Interviewer: What surface of the target does the binder cover?

Designer: A largely helical face of an HTH tetR-type domain-containing protein from Rhizobium, with hydrophobic side chains bordered by polar ones. All structures and changes in binding here are computed, not measured.

Interviewer: The target sequence is MWLGKGRTRGFDRDVALEVAMQLFWRRGFVGTSVSDLCTAMGITSPSMYAAFGNKEALYQASLEHFSETRGLPIWLKVMEAKTARETVETLLNCTVNAYTDHNQPLGCMSTLAIVTQDESPKLAELVKAGRESTYQMLSEKFQAAVDSGEFRPDTDVASLARVYLTMLQGISIQARDGAPRDALLAMVTAMMAGWNAITQQGD

The starting nanobody is QVQLVESGGALVQPGGSLRLSCAASGFSVRTAYVRWYRQAPGKEREWVAGMFGGLGLISYEDSVKGRFTISRDDARNTVYLQMNSLKPEDTAVYYCNVLYFGEYWGQGTQVTVSS

Predicted starting complex, target first:
Amino acid sequence: MWLGKGRTRGFDRDVALEVAMQLFWRRGFVGTSVSDLCTAMGITSPSMYAAFGNKEALYQASLEHFSETRGLPIWLKVMEAKTARETVETLLNCTVNAYTDHNQPLGCMSTLAIVTQDESPKLAELVKAGRESTYQMLSEKFQAAVDSGEFRPDTDVASLARVYLTMLQGISIQARDGAPRDALLAMVTAMMAGWNAITQQGD
Amino acid sequence: QVQLVESGGALVQPGGSLRLSCAASGFSVRTAYVRWYRQAPGKEREWVAGMFGGLGLISYEDSVKGRFTISRDDARNTVYLQMNSLKPEDTAVYYCNVLYFGEYWGQGTQVTVSS
Repeated sequence: MWLGKGRTRGFDRDVALEVAMQLFWRRGFVGTSVSDLCTAMGITSPSMYAAFGNKEALYQASLEHFSETRGLPIWLKVMEAKTARETVETLLNCTVNAYTDHNQPLGCMSTLAIVTQDESPKLAELVKAGRESTYQMLSEKFQAAVDSGEFRPDTDVASLARVYLTMLQGISIQARDGAPRDALLAMVTAMMAGWNAITQQGD
Repeated sequence: QVQLVESGGALVQPGGSLRLSCAASGFSVRTAYVRWYRQAPGKEREWVAGMFGGLGLISYEDSVKGRFTISRDDARNTVYLQMNSLKPEDTAVYYCNVLYFGEYWGQGTQVTVSS
């Protein structure tokens, strides 16, 4: 028996967390009640509080779990890319494929996470920081492209990072609304065809 | 260019503590995926801990969980490995590594746990 060691929990924390994460991913922080969470996870309210703390803590744990299980595989592939062009192409294509997968909620949980200061000051700051972190990673890659000579020295790195962050975020919104994968992949192809014009790199 | 310089390796007794530092340049430790590896004599290099600041993720190899803590100082652009409850099997050269649009390694720092 998988639970043959006696003093184990009556439930698998990682399985429960995955269930909670998917519920929050679909409904958001405010739209998901503690009762809904406990029912979906198949545990009692006291068990949920003992394992995860409160609803705010469970939402934060859900965002971390999302980053580990859905974000990290994408970013590991992206971080293998050596050029800015390859980085952006990989990121956009991987994002389309991952967030049009109908075996899970559509769109990126982290991108689509909207929590107001009135709802939770802590979570509002956390979700904002998550989106800002993507901007910083793109900005740093584009600065490295300037330093290496891939981009011209006068390239507006900050504006380019905003351009591609905007495209990335727009993909999640359209995916959530049901845009087909092929339509979004075609959009990525179109955007990459414009790489030299958008980044202002001539030949 | 990306550079990593480890420091803090020493000889310590079993049960002791040690803090390793990885001073970084050419990228920000705030957003990068910075990792600690170790290599014992005659063994393959093995992953110990990782911090992917861009995703807010920290992870540890099972044998060091609860004993080792990875952290960072953004102002000094430095990543740390706090090693507590050290055991003889923790004896190794410890390497800082970054995955940041390519993979880069530091020179390593020797940790020896011996009574």

Numbering each chain sequentially, where do they meet?

Designer: The binder's CDR2 covers target residues L72 and W75, CDR3 lies against M79, and CDR1 reaches E140.

Interviewer: Is a candidate with R to S at position 30, G to I at 54 and G to L at 56 likely to hurt binding?

Designer: No, it is predicted to help, and it becomes the baseline. In CDR2, I54 trades a backbone hydrogen bond to the target's S133 for packing against W75, S133 and M137, while L56 newly reaches L126 and A129. CDR1's position 30 loses only glancing contacts. Added hydrophobic burial is a plausible cause, though no mutation is isolated.

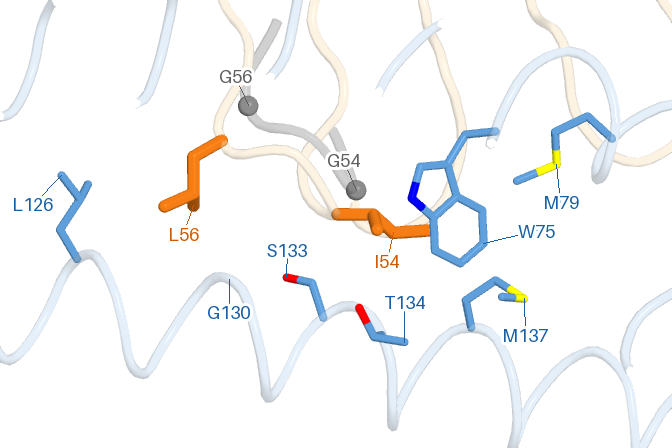
G to I at position 54 and G to L at 56 near W75, L126 and M137, with old side chains gray, new ones orange and target residues blue. Only one of the repeated predictions is pictured each time, with dashes for its possible hydrogen bonds; the text counts only contacts that most of the models share.

Interviewer: Suppose we introduce Y to V at position 33, F to H at 101 and G to M at 102. What happens?

Designer: Predicted binding weakens greatly. In the baseline, Y33 touches the target's L72 and L76, F101 nestles among V78, M79, T87, M137 and K141, and the backbones at 101 and 102 hydrogen-bond to M79. The candidate cannot be placed reliably, so its contacts offer no explanation.

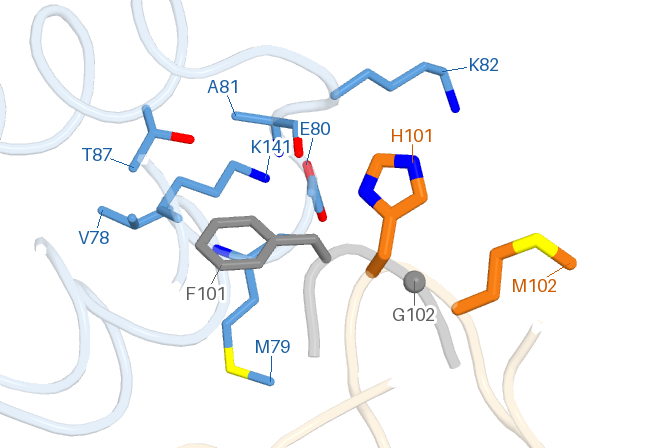
F to H at position 101 and G to M at 102 near the target's V78, M79 and T87.

Interviewer: Is F to Y at position 101 alone better, worse or the same as the baseline?

Designer: Much worse, by prediction. Tyrosine retains only the contact with the target's K141, and the backbone bond to M79 disappears, as does the bond from the binder's Y100 to E140. I infer that this pocket has little room for an added hydroxyl.

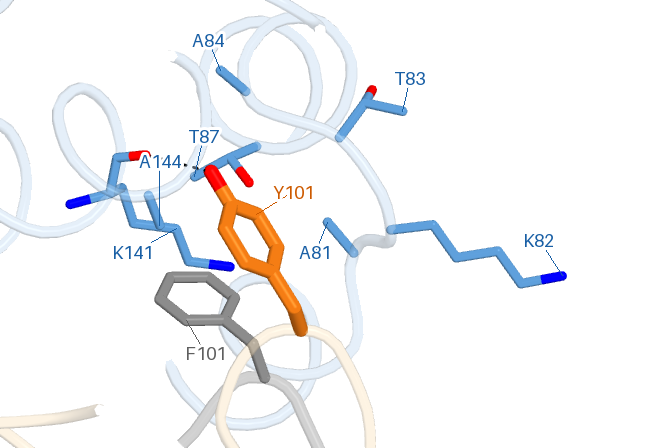
F to Y at position 101 near the target's A81, T87 and K141.

Interviewer: Would F to I at position 52, G to P at 53 and Y to G at 100 harm the interaction?

Designer: Yes, severely, in the prediction. F52 spans the target's L72, W75 and M79, whereas isoleucine reaches only W75. Proline loses a backbone hydrogen bond to S133, and glycine loses Y100's bond to E140. Any of these losses could matter.

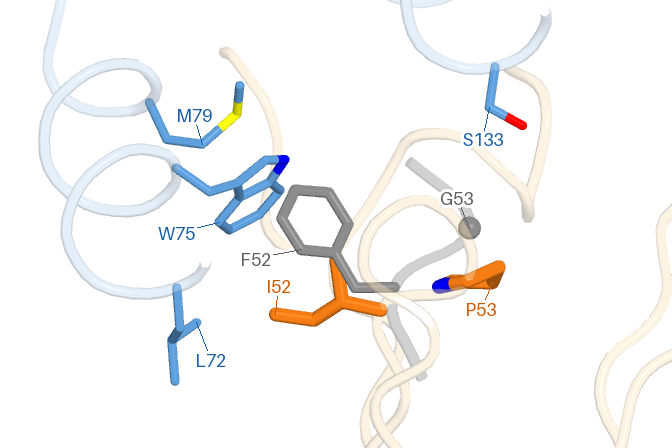
F to I at position 52 and G to P at 53 near the target's L72, W75 and S133.

Interviewer: What happens with L to N at position 55 and F to E at 101?

Designer: Binding is expected to fall sharply. N55 bonds to the target's S133 but gives up leucine's contacts with S67, G71, L72 and W75. E101 forms a salt bridge with K141 but leaves the rest of the pocket. Together, the polar links seem a poor exchange for hydrophobic packing.

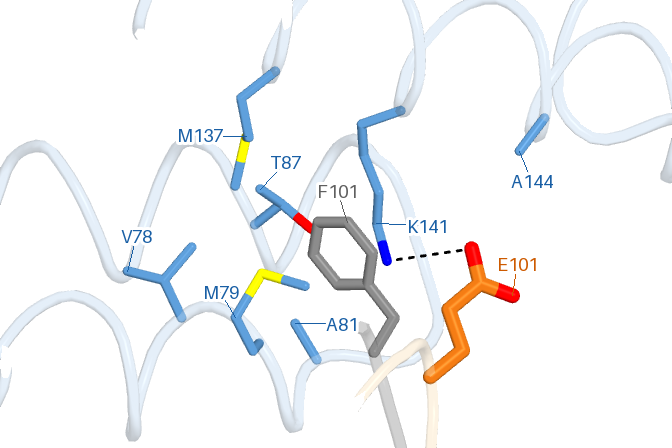
F to E at position 101 near the target's M79, M137 and K141.

Interviewer: How does L to S at position 99 compare with the baseline?

Designer: About the same in predicted binding, so the baseline stays. Leucine rests against the target's L76 and M79, while serine only grazes them. That CDR3 packing apparently contributes little.

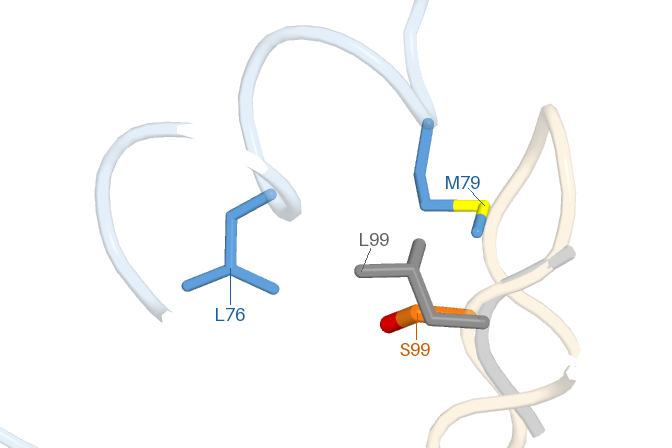
L to S at position 99 beside the target's L76 and M79.

Interviewer: Are F to K at position 52, Y to F at 100 and F to W at 101 likely to hurt?

Designer: Yes, predicted binding is far poorer. The mutations put a charge at a hydrophobic contact, remove the hydroxyl from the residue bonding to the target's E140, and enlarge the pocket ring. With no trustworthy model of this complex, those remain suspicions.

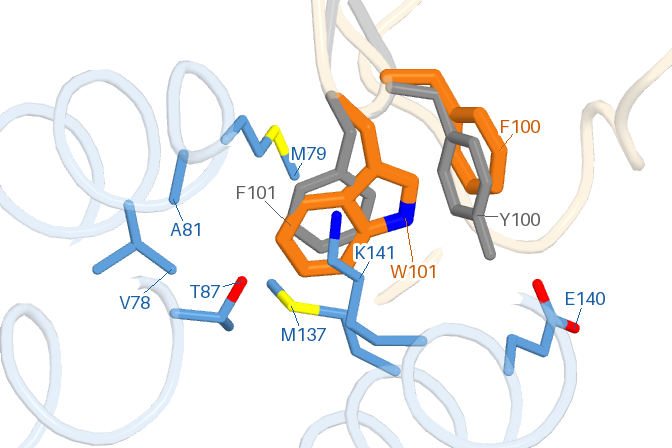
Y to F at position 100 and F to W at 101 near the target's M79, E140 and K141.

Interviewer: Suppose L becomes I at both positions 55 and 99?

Designer: Binding is predicted to improve, making this the baseline. I55 keeps leucine's backbone bond to the target's S67 and its contacts with S67, G71, L72 and W75. I99 keeps M79 but loses L76. These contacts don't explain the gain.

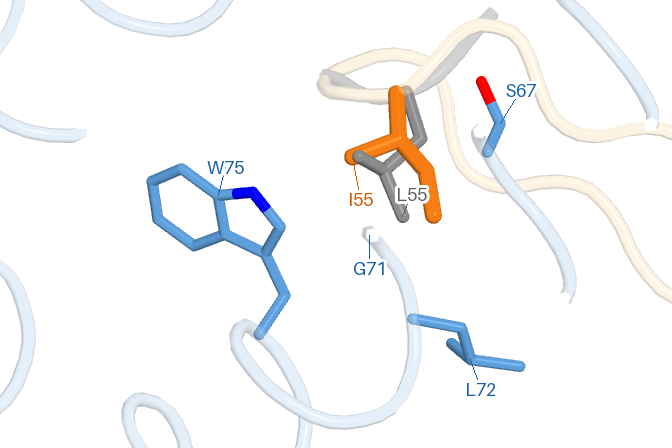
L to I at position 55 among the target's S67, G71, L72 and W75.

Interviewer: Is I to F at position 55 better, worse or the same?

Designer: The prediction is far worse. The ring touches the target's S67 and W75 but loses G71, L72 and the backbone bond. This spot seems to suit a branched aliphatic side chain better than a bulky ring.

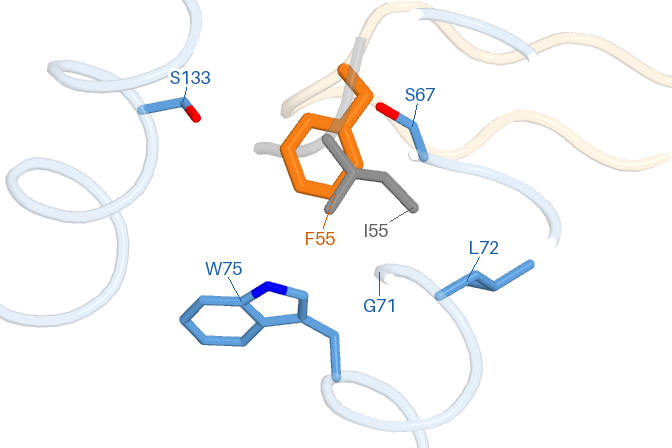
I to F at position 55 near the target's S67, L72 and W75.

Interviewer: Does Y to K at position 100 damage the interaction?

Designer: Yes, the computed loss is large. A salt bridge replaces the hydrogen bond to the target's E140, but the binder's F101 loses V78, I99 shifts from M79 to L76, and I55 loses G71. The binder's K65 also approaches the target's like-charged R13. Tyrosine may help hold the binder in register.

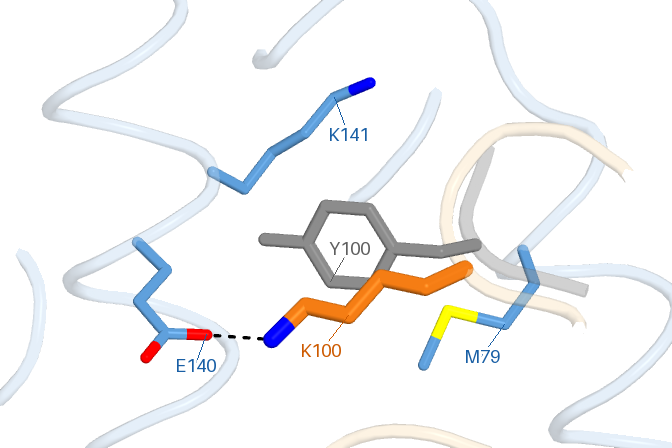
Y to K at position 100 near the target's M79, E140 and K141.

Interviewer: What if we introduce G to V at position 53?

Designer: Predicted binding improves, and this becomes the baseline. Glycine only brushes the target's G130 and S133, while valine sits against A129 and S133, probably filling a gap. The binder's S28 and S30 gain backbone hydrogen bonds to E140 and S133, respectively, although a few hydrophobic contacts elsewhere lapse.

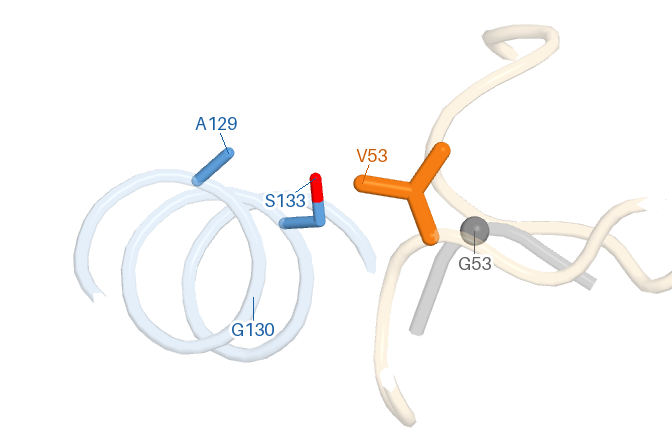
G to V at position 53 beside the target's A129, G130 and S133.

Interviewer: On this baseline, how does Y to K at position 100 compare?

Designer: Again far worse, as modelled. Lysine pairs with the target's E140 and touches M79, but the binder's S28 and S30 lose their bonds to E140 and S133. The salt bridge seems unable to replace what tyrosine provides.

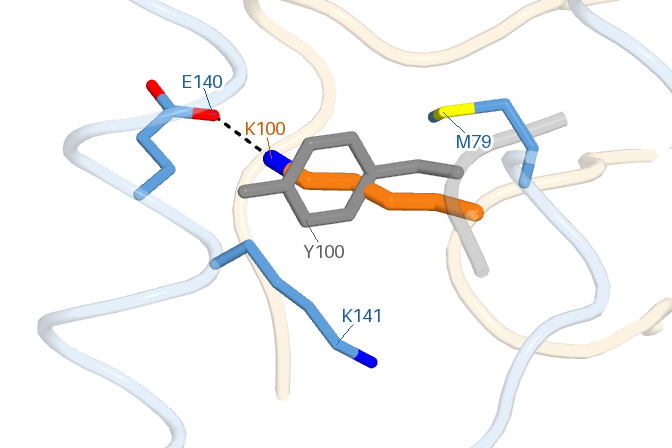
Y to K at position 100 beside the target's M79 and E140.

Interviewer: Would V to T at position 53, I to T at 54 and L to E at 56 hurt?

Designer: Yes, a large drop is predicted. T53 makes only marginal contact, T54 loses the target's M137, and E56 loses V127. New hydrogen bonds to S133 and S110 apparently don't compensate, perhaps because burying polar groups means stripping away their water.

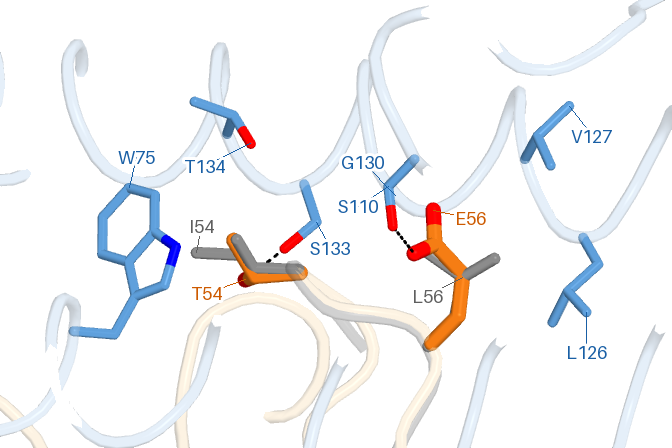
I to T at position 54 and L to E at 56 near the target's W75, S110 and L126.

Interviewer: Suppose the only mutation is L to A at position 56?

Designer: Little change in binding is expected, and the baseline stays. Alanine keeps the target's L126 and loses V127, so leucine's extra reach looks dispensable.

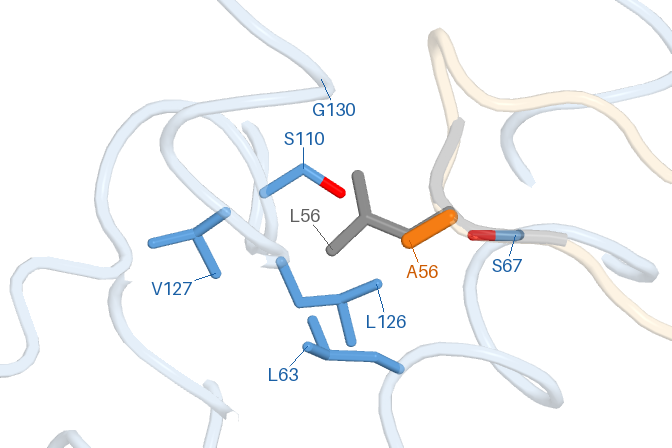
L to A at position 56 near the target's L126 and V127.

Interviewer: Is I to L at position 54, with F to I at 101 and G to L at 102, better, worse or the same?

Designer: Far worse in the prediction. The mutations alter both CDR2's contact with the target's W75 and M137 and CDR3's grip on M79. The binder's placement is too uncertain to say which matters.

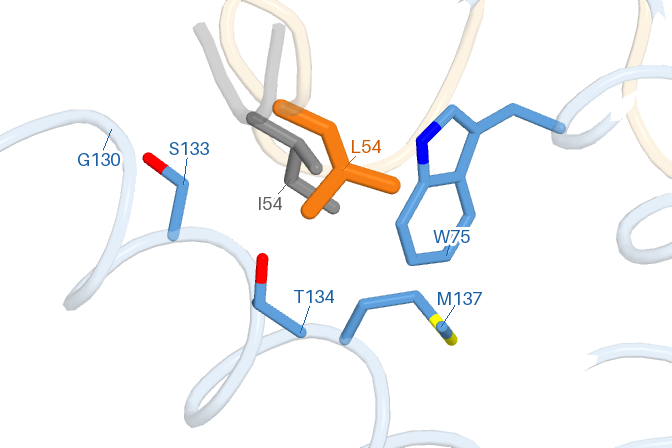
I to L at position 54 near the target's W75, T134 and M137.

Interviewer: Which design is best overall?

Designer: The one carrying S30, V53, I54, I55, L56 and I99. Its predicted binding is far better than the start's, and its interface is modelled with confidence.

Its sequence is QVQLVESGGALVQPGGSLRLSCAASGFSVSTAYVRWYRQAPGKEREWVAGMFVIILLISYEDSVKGRFTISRDDARNTVYLQMNSLKPEDTAVYYCNVIYFGEYWGQGTQVTVSS

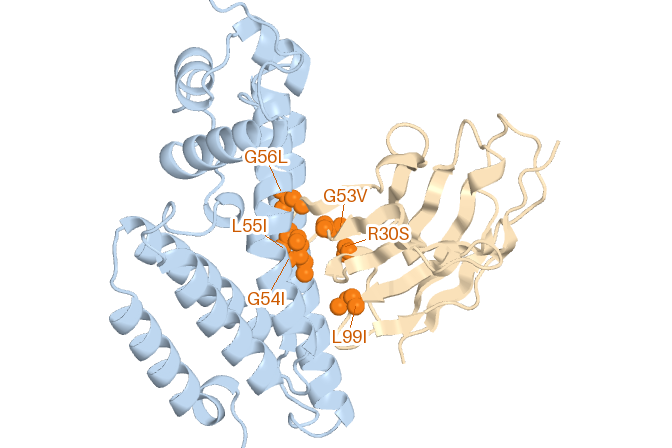
The final complex, with the target pale blue, the binder pale orange and side chains that differ from the start as orange spheres.

Interviewer: What does this target want from a binder?

Designer: The predictions favor phenylalanine at binder position 101, in the pocket by the target's M79, and tyrosine at 100, bonded to E140. In CDR2 they favor branched hydrophobic side chains at 53 to 55, against the target's A129, M137, L72 and W75. F52 and G102 look worth keeping, though neither is tested alone, while 56 and 99 tolerate smaller residues. The predictions argue against a hydroxyl on the ring at 101, phenylalanine at 55, lysine at 100, and trading hydrophobic packing for polar links.